Student: The target is a helix-turn-helix transcriptional regulator from Actinomycetes. Its site mixes arginines, small polar side chains and a little nonpolar surface, so how does a binder cover it without stranding charged and polar groups away from water?

The target sequence is: MPTQKALENTTTLSVAANEAAVMLGVSPRTLANWRTQGIGPAFVRVGQVHSRTLYRLDDLHAWLDANRVETADSKAVAR

The starting minibinder, of 73 residues, is: SFAYAEYELRQEGFSDEQIRKIIMLAEDAEALMDAKEFAENIRKLPLFAEYSLDVLQRAYEIVVEEERKAAQQ

A model of the two together, with the target as the first chain:
């Protein structure tokens, strides 16, 4: 489960890789494999000494949008 | 710092851009995959597509070993 602190902040700009994996419904290992393959959502490395991988929420949304598959019903609903 | 890894990777013929990418991705992957899996993944990037798996595996090991030594100090 995501940490309680991350879920309580509606203005959160990014989440740690483990939390991003939960949000996307994949394992942290799968998400790491995507990073080293150069696929999946864009990510950010922060820190020089103890660098960490973060995912911006905007980048998670953009990746999901790009992988969206239309159906006849999704088109018919009209936005 | 990854000064030793940078030196060793340069001796393998990697460019500065390649070295930065290898170190970044290897540090990120260290607890999550082994050298063979890392090499297979990173070879899918155009920047590393021409390298053999053996060379990429060794590149990973160089970074992980230096990271391990730094953590012991």
């Amino acid at each position: 489960m995501p940490t309680q602190k991350a879920l309580e902040n509606t203005t959160t700009l990014s989440v740690a890789a483990n939390e991003a994996a939960v949000m996307l419904g994949v394992s942290p290992r799968t998400l790491a494999n995507w990073r080293t393959q150069g696929i999946g959502p864009a990510f950010v490395r922060v820190g020089q000494v103890h660098s960490r991988t973060l995912y911006r929420l905007d980048d998670l949304h953009a990746w999901l949008d790009a992988n969206r598959v239309e159906t006849a019903d999704s088109k018919a609903v009209a936005r | 710092s990854f000064a030793y890894a940078e030196y060793e990777l340069r001796q393998e013929g990697f460019s500065d851009e390649q070295i930065r990418k290898i170190i970044m991705l290897a540090e990120d992957a260290e607890a999550l995959m082994d050298a063979k899996e890392f090499a297979e993944n990173i070879r899918k990037l155009p920047l590393f597509a021409e390298y053999s798996l053996d060379v990429l595996q060794r590149a990973y090991e160089i970074v992980v070993e230096e990271e391990r030594k730094a953590a012991q100090q």

Tutor: We can follow that one round at a time, comparing each variant with the best design so far. Every structure and binding verdict here comes from computation rather than experiment.

Student: Round 1 is Ala29Val, in binder helix 2, where alanine grazes target Thr36. Could it boost binding?

Tutor: Yes, binding is predicted to improve, and the mutation is kept. Valine lightly touches target Ala32 and Thr36. It may fill space better, though contacts also shift elsewhere.

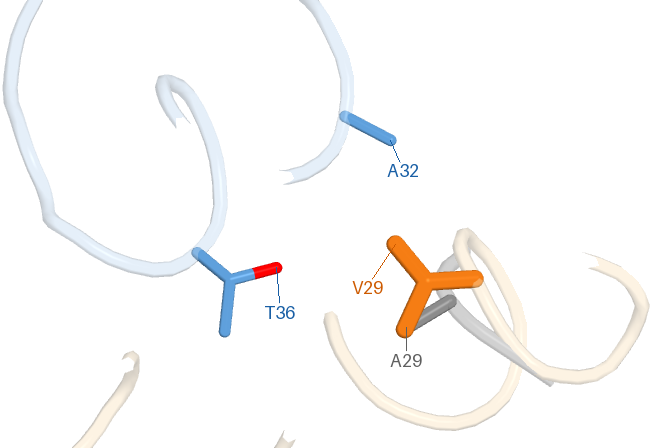
Ala29Val near target Ala32 and Thr36, with the old side chain gray, the new one orange and target residues blue. Dashes in these pictures mark polar contacts in a single prediction; only those that persist from model to model count as bonds in the text.

Student: Round 2 is Leu32Val + Met33Gln, in a binder loop. The leucine's backbone hydrogen-bonds to target Arg29, and the methionine rests against target Ala32 and Asn33. Does the pair disrupt association?

Tutor: Yes, predicted association suffers, so the pair is dropped. No reliable bound arrangement emerges, and neither mutation can be blamed alone.

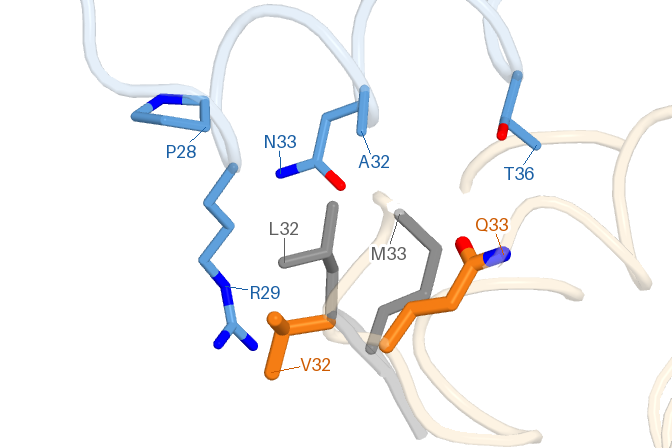
Leu32Val + Met33Gln near target Arg29, Ala32 and Asn33.

Student: Round 3 is Leu32Ile, at that same backbone contact. Does it undermine the best design so far?

Tutor: No, it keeps pace in the predictions, but is not adopted. Isoleucine retains the bond to target Arg29 and also leans against it. A backbone bond can plausibly survive a similar side chain.

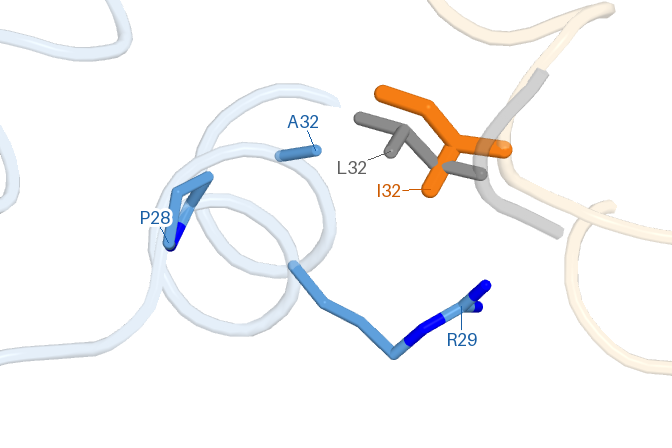
Leu32Ile beside target Pro28, Arg29 and Ala32.

Student: Round 4 is Glu37Arg + Leu45Asp. The helix 3 glutamate forms a salt bridge with target Arg29, while the loop leucine lies against target Gln37 and Gly38. Is binding strength sacrificed?

Tutor: Yes, predicted strength falls sharply, with no dependable placement of the binder. Arginine facing arginine could repel, and aspartate is costly to shield from water, but this round cannot separate those effects.

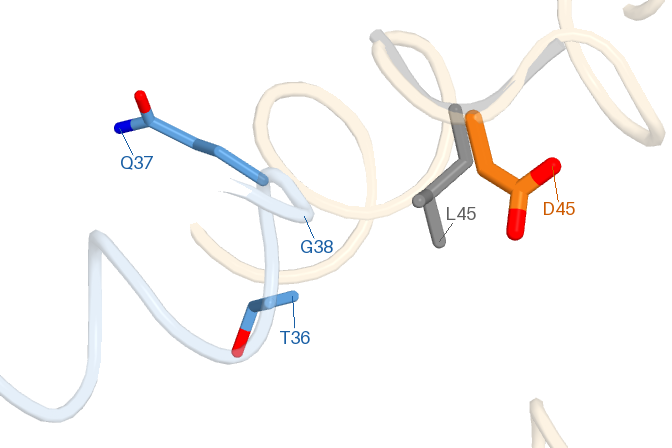
Leu45Asp, laid onto the earlier design's pose, near target Thr36, Gln37 and Gly38.

Student: Round 5 changes that bridging glutamate alone, with Glu37Trp. Is the effect enhancing, neutral or detrimental?

Tutor: Strongly detrimental to predicted affinity, and the bound geometry is uncertain. Both replacements remove the negative charge, suggesting that pairing with target Arg29 matters, although both also add bulk.

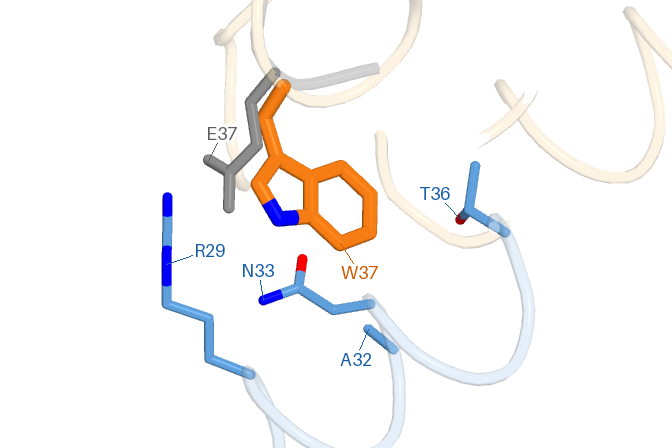
Glu37Trp, laid onto the earlier design's pose, near target Arg29 and Asn33.

Student: Round 6 is Leu25Gln, in helix 2, where leucine presses against target Thr36. Could it boost binding?

Tutor: No, binding is expected to be much weaker, and no convincing complex forms. Threonine carries a methyl group as well as a hydroxyl, so a nonpolar neighbor may suit it here.

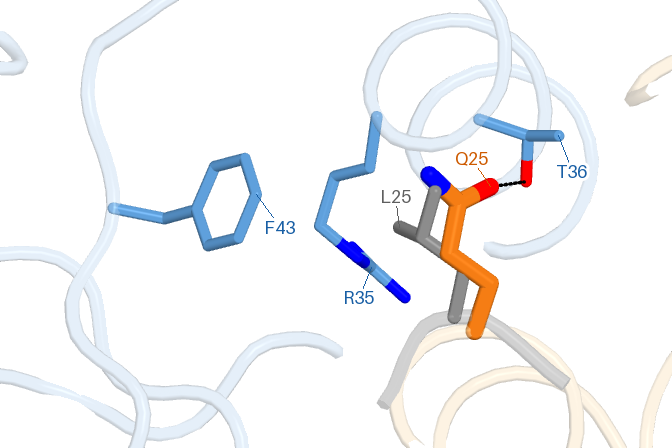
Leu25Gln near target Arg35, Thr36 and Phe43.

Student: Round 7 is Asp28Leu. This helix 2 aspartate forms salt bridges with target Arg35 and Arg45 and a hydrogen bond with target Thr53. Does the mutation disrupt association?

Tutor: Yes, modelled association is badly disrupted, leaving the binder's position unresolved. Leucine's side chain can neither balance charge nor accept a hydrogen bond, which probably contributes.

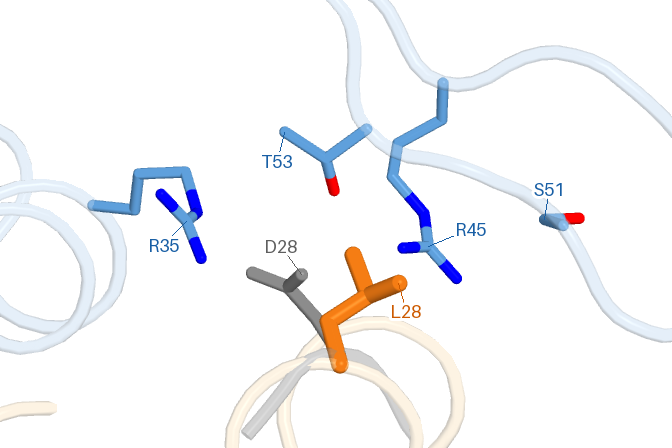
Asp28Leu, laid onto the earlier design's pose, near target Arg35, Arg45 and Thr53.

Student: Round 8 is Phe38Tyr + Lys44Pro, both in helix 3. The phenylalanine contacts target Thr36, and the lysine target Gln37. Does the pair undermine the best design so far?

Tutor: Yes, severely, and the prediction offers no trustworthy contacts. Proline might distort the helix, or tyrosine might bury an unpaired hydroxyl. We still carry only Ala29Val.

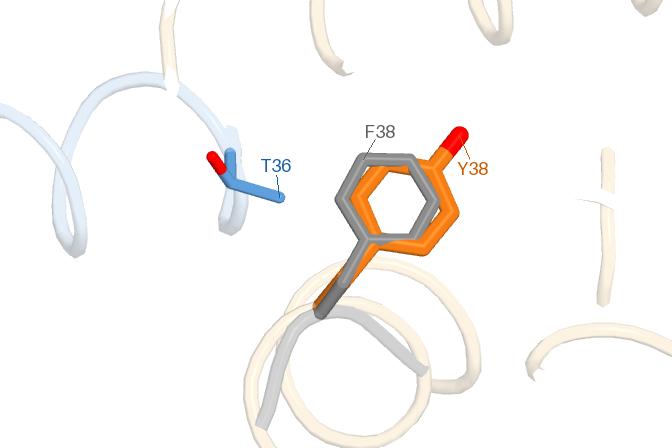
Phe38Tyr, laid onto the earlier design's pose, beside target Thr36.

Student: Round 9 is Glu27Asp + Glu30Lys. Binder Glu27, in helix 2, pairs with target Arg45 and hydrogen-bonds to the backbone of target Ser51. Binder Glu30, in a loop, has no stable contact. Is strength sacrificed?

Tutor: No, predicted strength improves, and both are kept. Aspartate retains the salt bridge without the backbone bond, while lysine finds no steady partner. Binder Val29, Met33 and Asn41 gain contacts with target Thr36. The shorter acid may allow closer seating, but either mutation could be responsible.

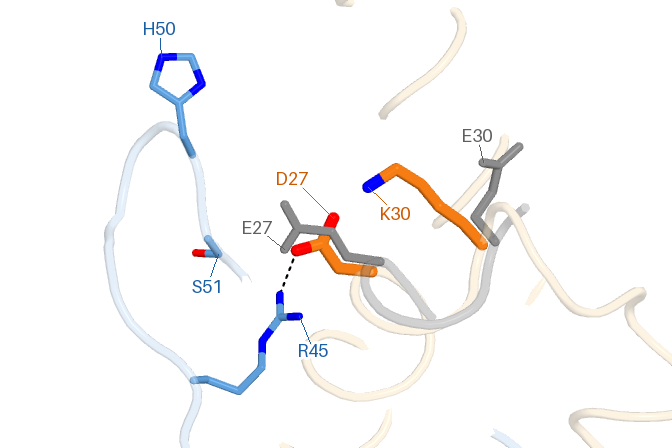
Glu27Asp + Glu30Lys with target Arg45, His50 and Ser51.

Student: Round 10 is Met33Ser. That loop methionine now covers target Ala32, Asn33 and Thr36. How would you classify the effect?

Tutor: Detrimental to predicted affinity. Serine only brushes target Asn33. It seems too short to replace methionine's packing, despite new contacts between helix 3 and that asparagine.

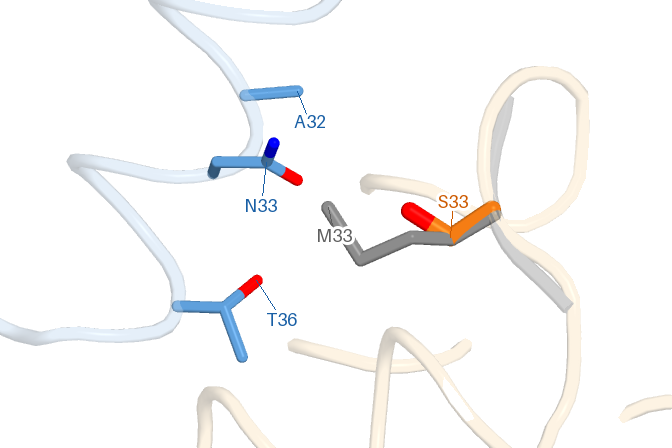
Met33Ser near target Ala32, Asn33 and Thr36.

Student: Round 11 is Leu45Gln, where the loop leucine rests on target Gln37. Could it boost binding?

Tutor: Yes, predicted binding improves, making this the best design so far. Glutamine lies against target Gln37 and Gly38 and hydrogen-bonds to the backbone of target Thr36. Its amide probably donates to a carbonyl, something neither leucine nor the earlier aspartate can do.

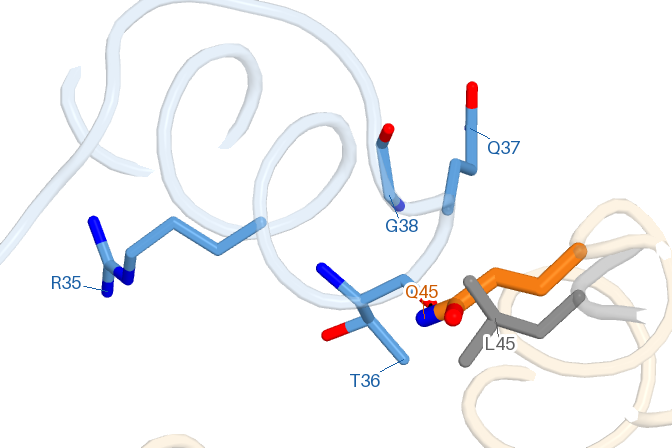
Leu45Gln beside target Thr36, Gln37 and Gly38.

Student: Round 12 is Leu25Lys, replacing the helix 2 leucine against target Thr36. Does it disrupt association?

Tutor: Yes, the predicted loss is large. Lysine still contacts target Thr36 and hydrogen-bonds to its backbone and that of target Arg35, but binder Gln45 loses its own bond to the target backbone. The new bonds may not repay the cost of pulling a charge from water.

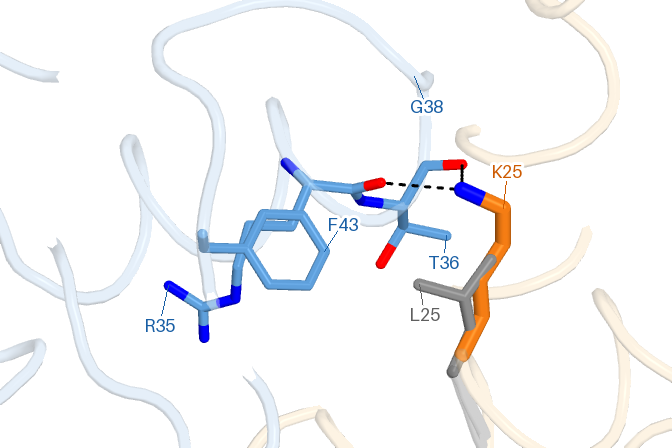
Leu25Lys near target Arg35, Thr36, Gly38 and Phe43.

Student: Round 13 is Ile19Val, at a helix 2 position with no lasting target contact. Does it undermine the design?

Tutor: No, it is predicted to keep pace, and isoleucine stays. Valine is also away from the target, which probably explains the indifference.

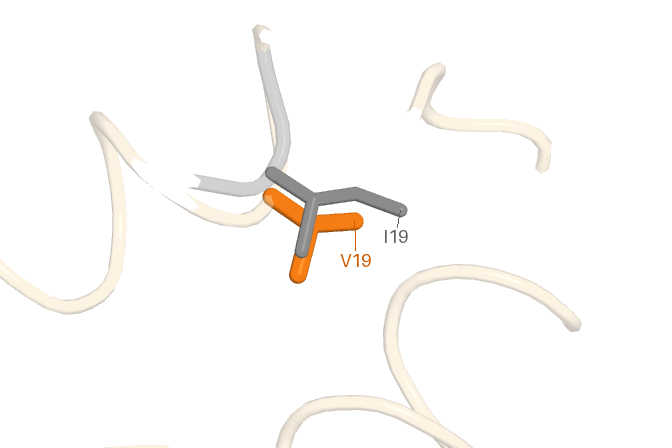
Ile19Val, with no target residue close enough to draw.

Student: Round 14 is Lys44Thr, where the helix 3 lysine lies along target Gln37. Does it sacrifice strength?

Tutor: No, computed strength is preserved, though the mutation is not adopted. Threonine only skims that glutamine, while other binder residues regain contacts with target Thr36. The lysine's contact appears dispensable.

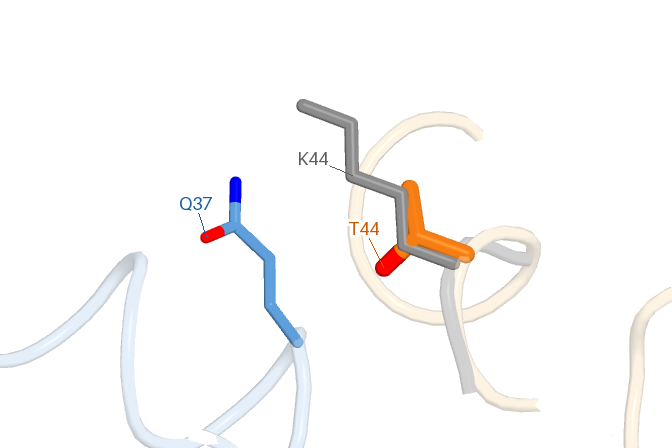
Lys44Thr beside target Gln37.

Student: Round 15 is Asp28Glu, lengthening the acid that meets target Arg35, Arg45 and Thr53. Enhancing, neutral or detrimental?

Tutor: Strongly detrimental in the predictions. Glutamate keeps the salt bridges and the hydrogen bond, so the contacts don't explain it. Together with the leucine result, this suggests that size matters as well as charge.

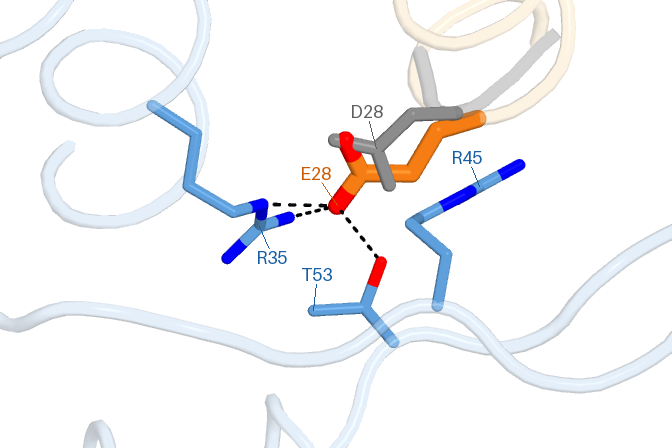
Asp28Glu among target Arg35, Arg45 and Thr53.

Student: Round 16 is Glu65Ala, in helix 4, where glutamate has no regular target partner. Could it boost binding?

Tutor: No, predicted binding stays level, and glutamate remains. Alanine makes no steady contact either, presumably being too distant to matter.

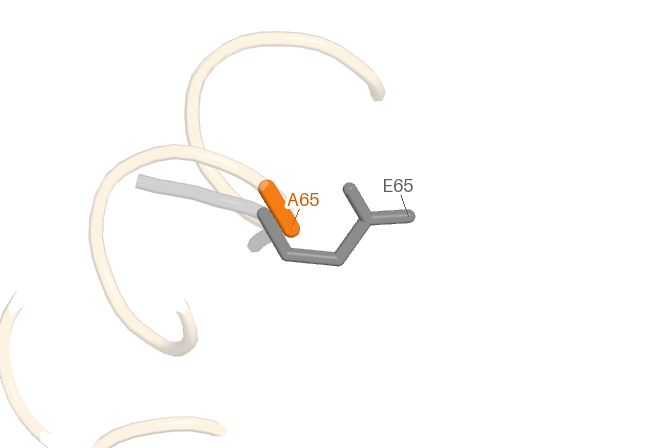
Glu65Ala, with no target residue near enough to show.

Student: Round 17 is Phe38Val, replacing the helix 3 ring that sits against target Thr36. Does it disrupt association?

Tutor: Yes, modelled association weakens. Valine hardly reaches the threonine. Other binder residues gain contacts there, but apparently cannot make up for the ring.

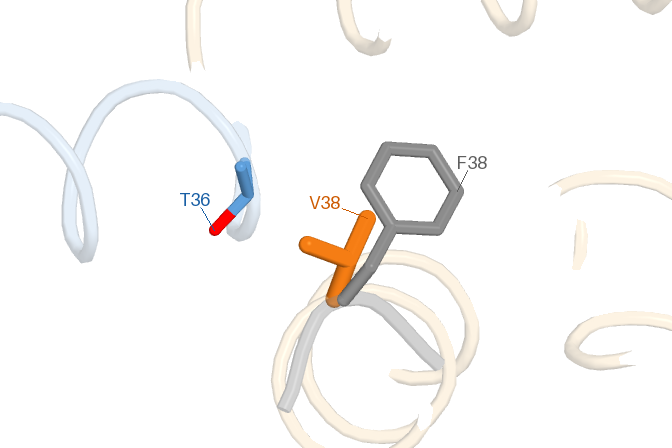
Phe38Val beside target Thr36.

Student: Round 18 is Ile42Tyr, in helix 3, where isoleucine just grazes target Thr36. Does it undermine the best design so far?

Tutor: Yes, by a wide predicted margin. Tyrosine makes fuller contact with the threonine, which doesn't explain the loss. Its ring may crowd the binder's own packing.

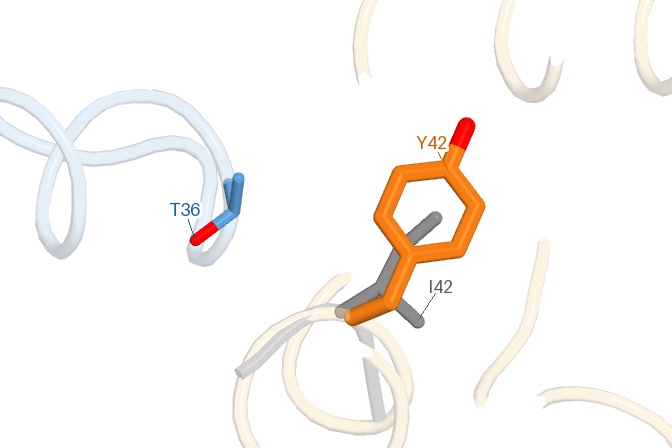
Ile42Tyr beside target Thr36.

Student: Round 19 repeats Leu25Gln on the current design, where leucine still meets target Thr36. Is strength sacrificed?

Tutor: Yes, predicted strength again drops steeply. This time glutamine hydrogen-bonds to the backbone of target Arg35, but the packing against target Thr36 is gone. Both glutamine and lysine fare poorly here, pointing to a preference for a nonpolar side chain.

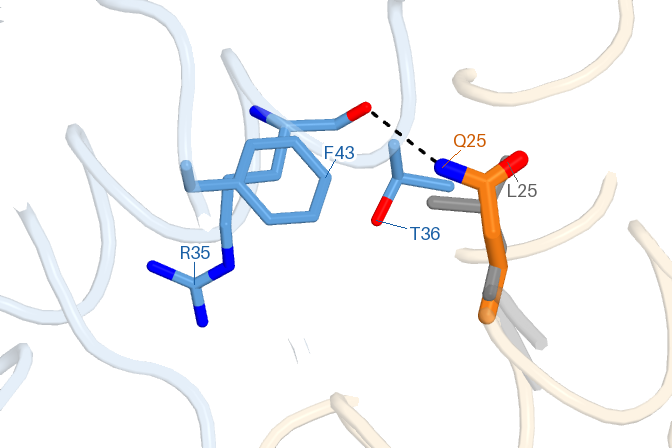
Leu25Gln in the updated design, near target Arg35, Thr36 and Phe43.

Student: Which design comes out best overall?

Tutor: The one from round 11, carrying Glu27Asp + Ala29Val + Glu30Lys + Leu45Gln. It is predicted to bind far better than the start, with a confidently modelled interface.

Its sequence is: SFAYAEYELRQEGFSDEQIRKIIMLADDVKALMDAKEFAENIRKQPLFAEYSLDVLQRAYEIVVEEERKAAQQ

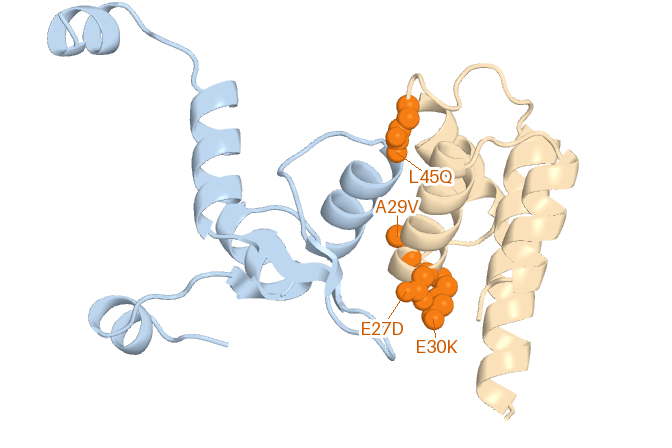
The whole final complex, with the target pale blue, the binder pale orange and side chains that differ from the start as orange spheres.

Student: So what does this target want from a binder?

Tutor: The predictions favor acids facing its arginines. Binder Asp28 pairs with target Arg35 and Arg45, binder Asp27 with target Arg45, and binder Glu37 with target Arg29.

They also favor nonpolar cover around target Thr36, from binder Leu25, Phe38 and the smaller Val29, with binder Met33 over target Ala32 and Asn33. At binder position 45, they prefer a neutral amide that reaches the target's backbone. Binder Met24 contacts target Phe43 and Arg45, and binder Asn41 hydrogen-bonds to target Asn33 and Gln37, though neither is tested by mutation.

Binder positions 19, 32, 44 and 65 each tolerate the single mutation tried. What the predictions discourage is removing the acid at 28 or 37, lengthening it at 28, making 25 polar, shrinking 33 or 38, or putting a large ring at 42, even when the change adds a contact.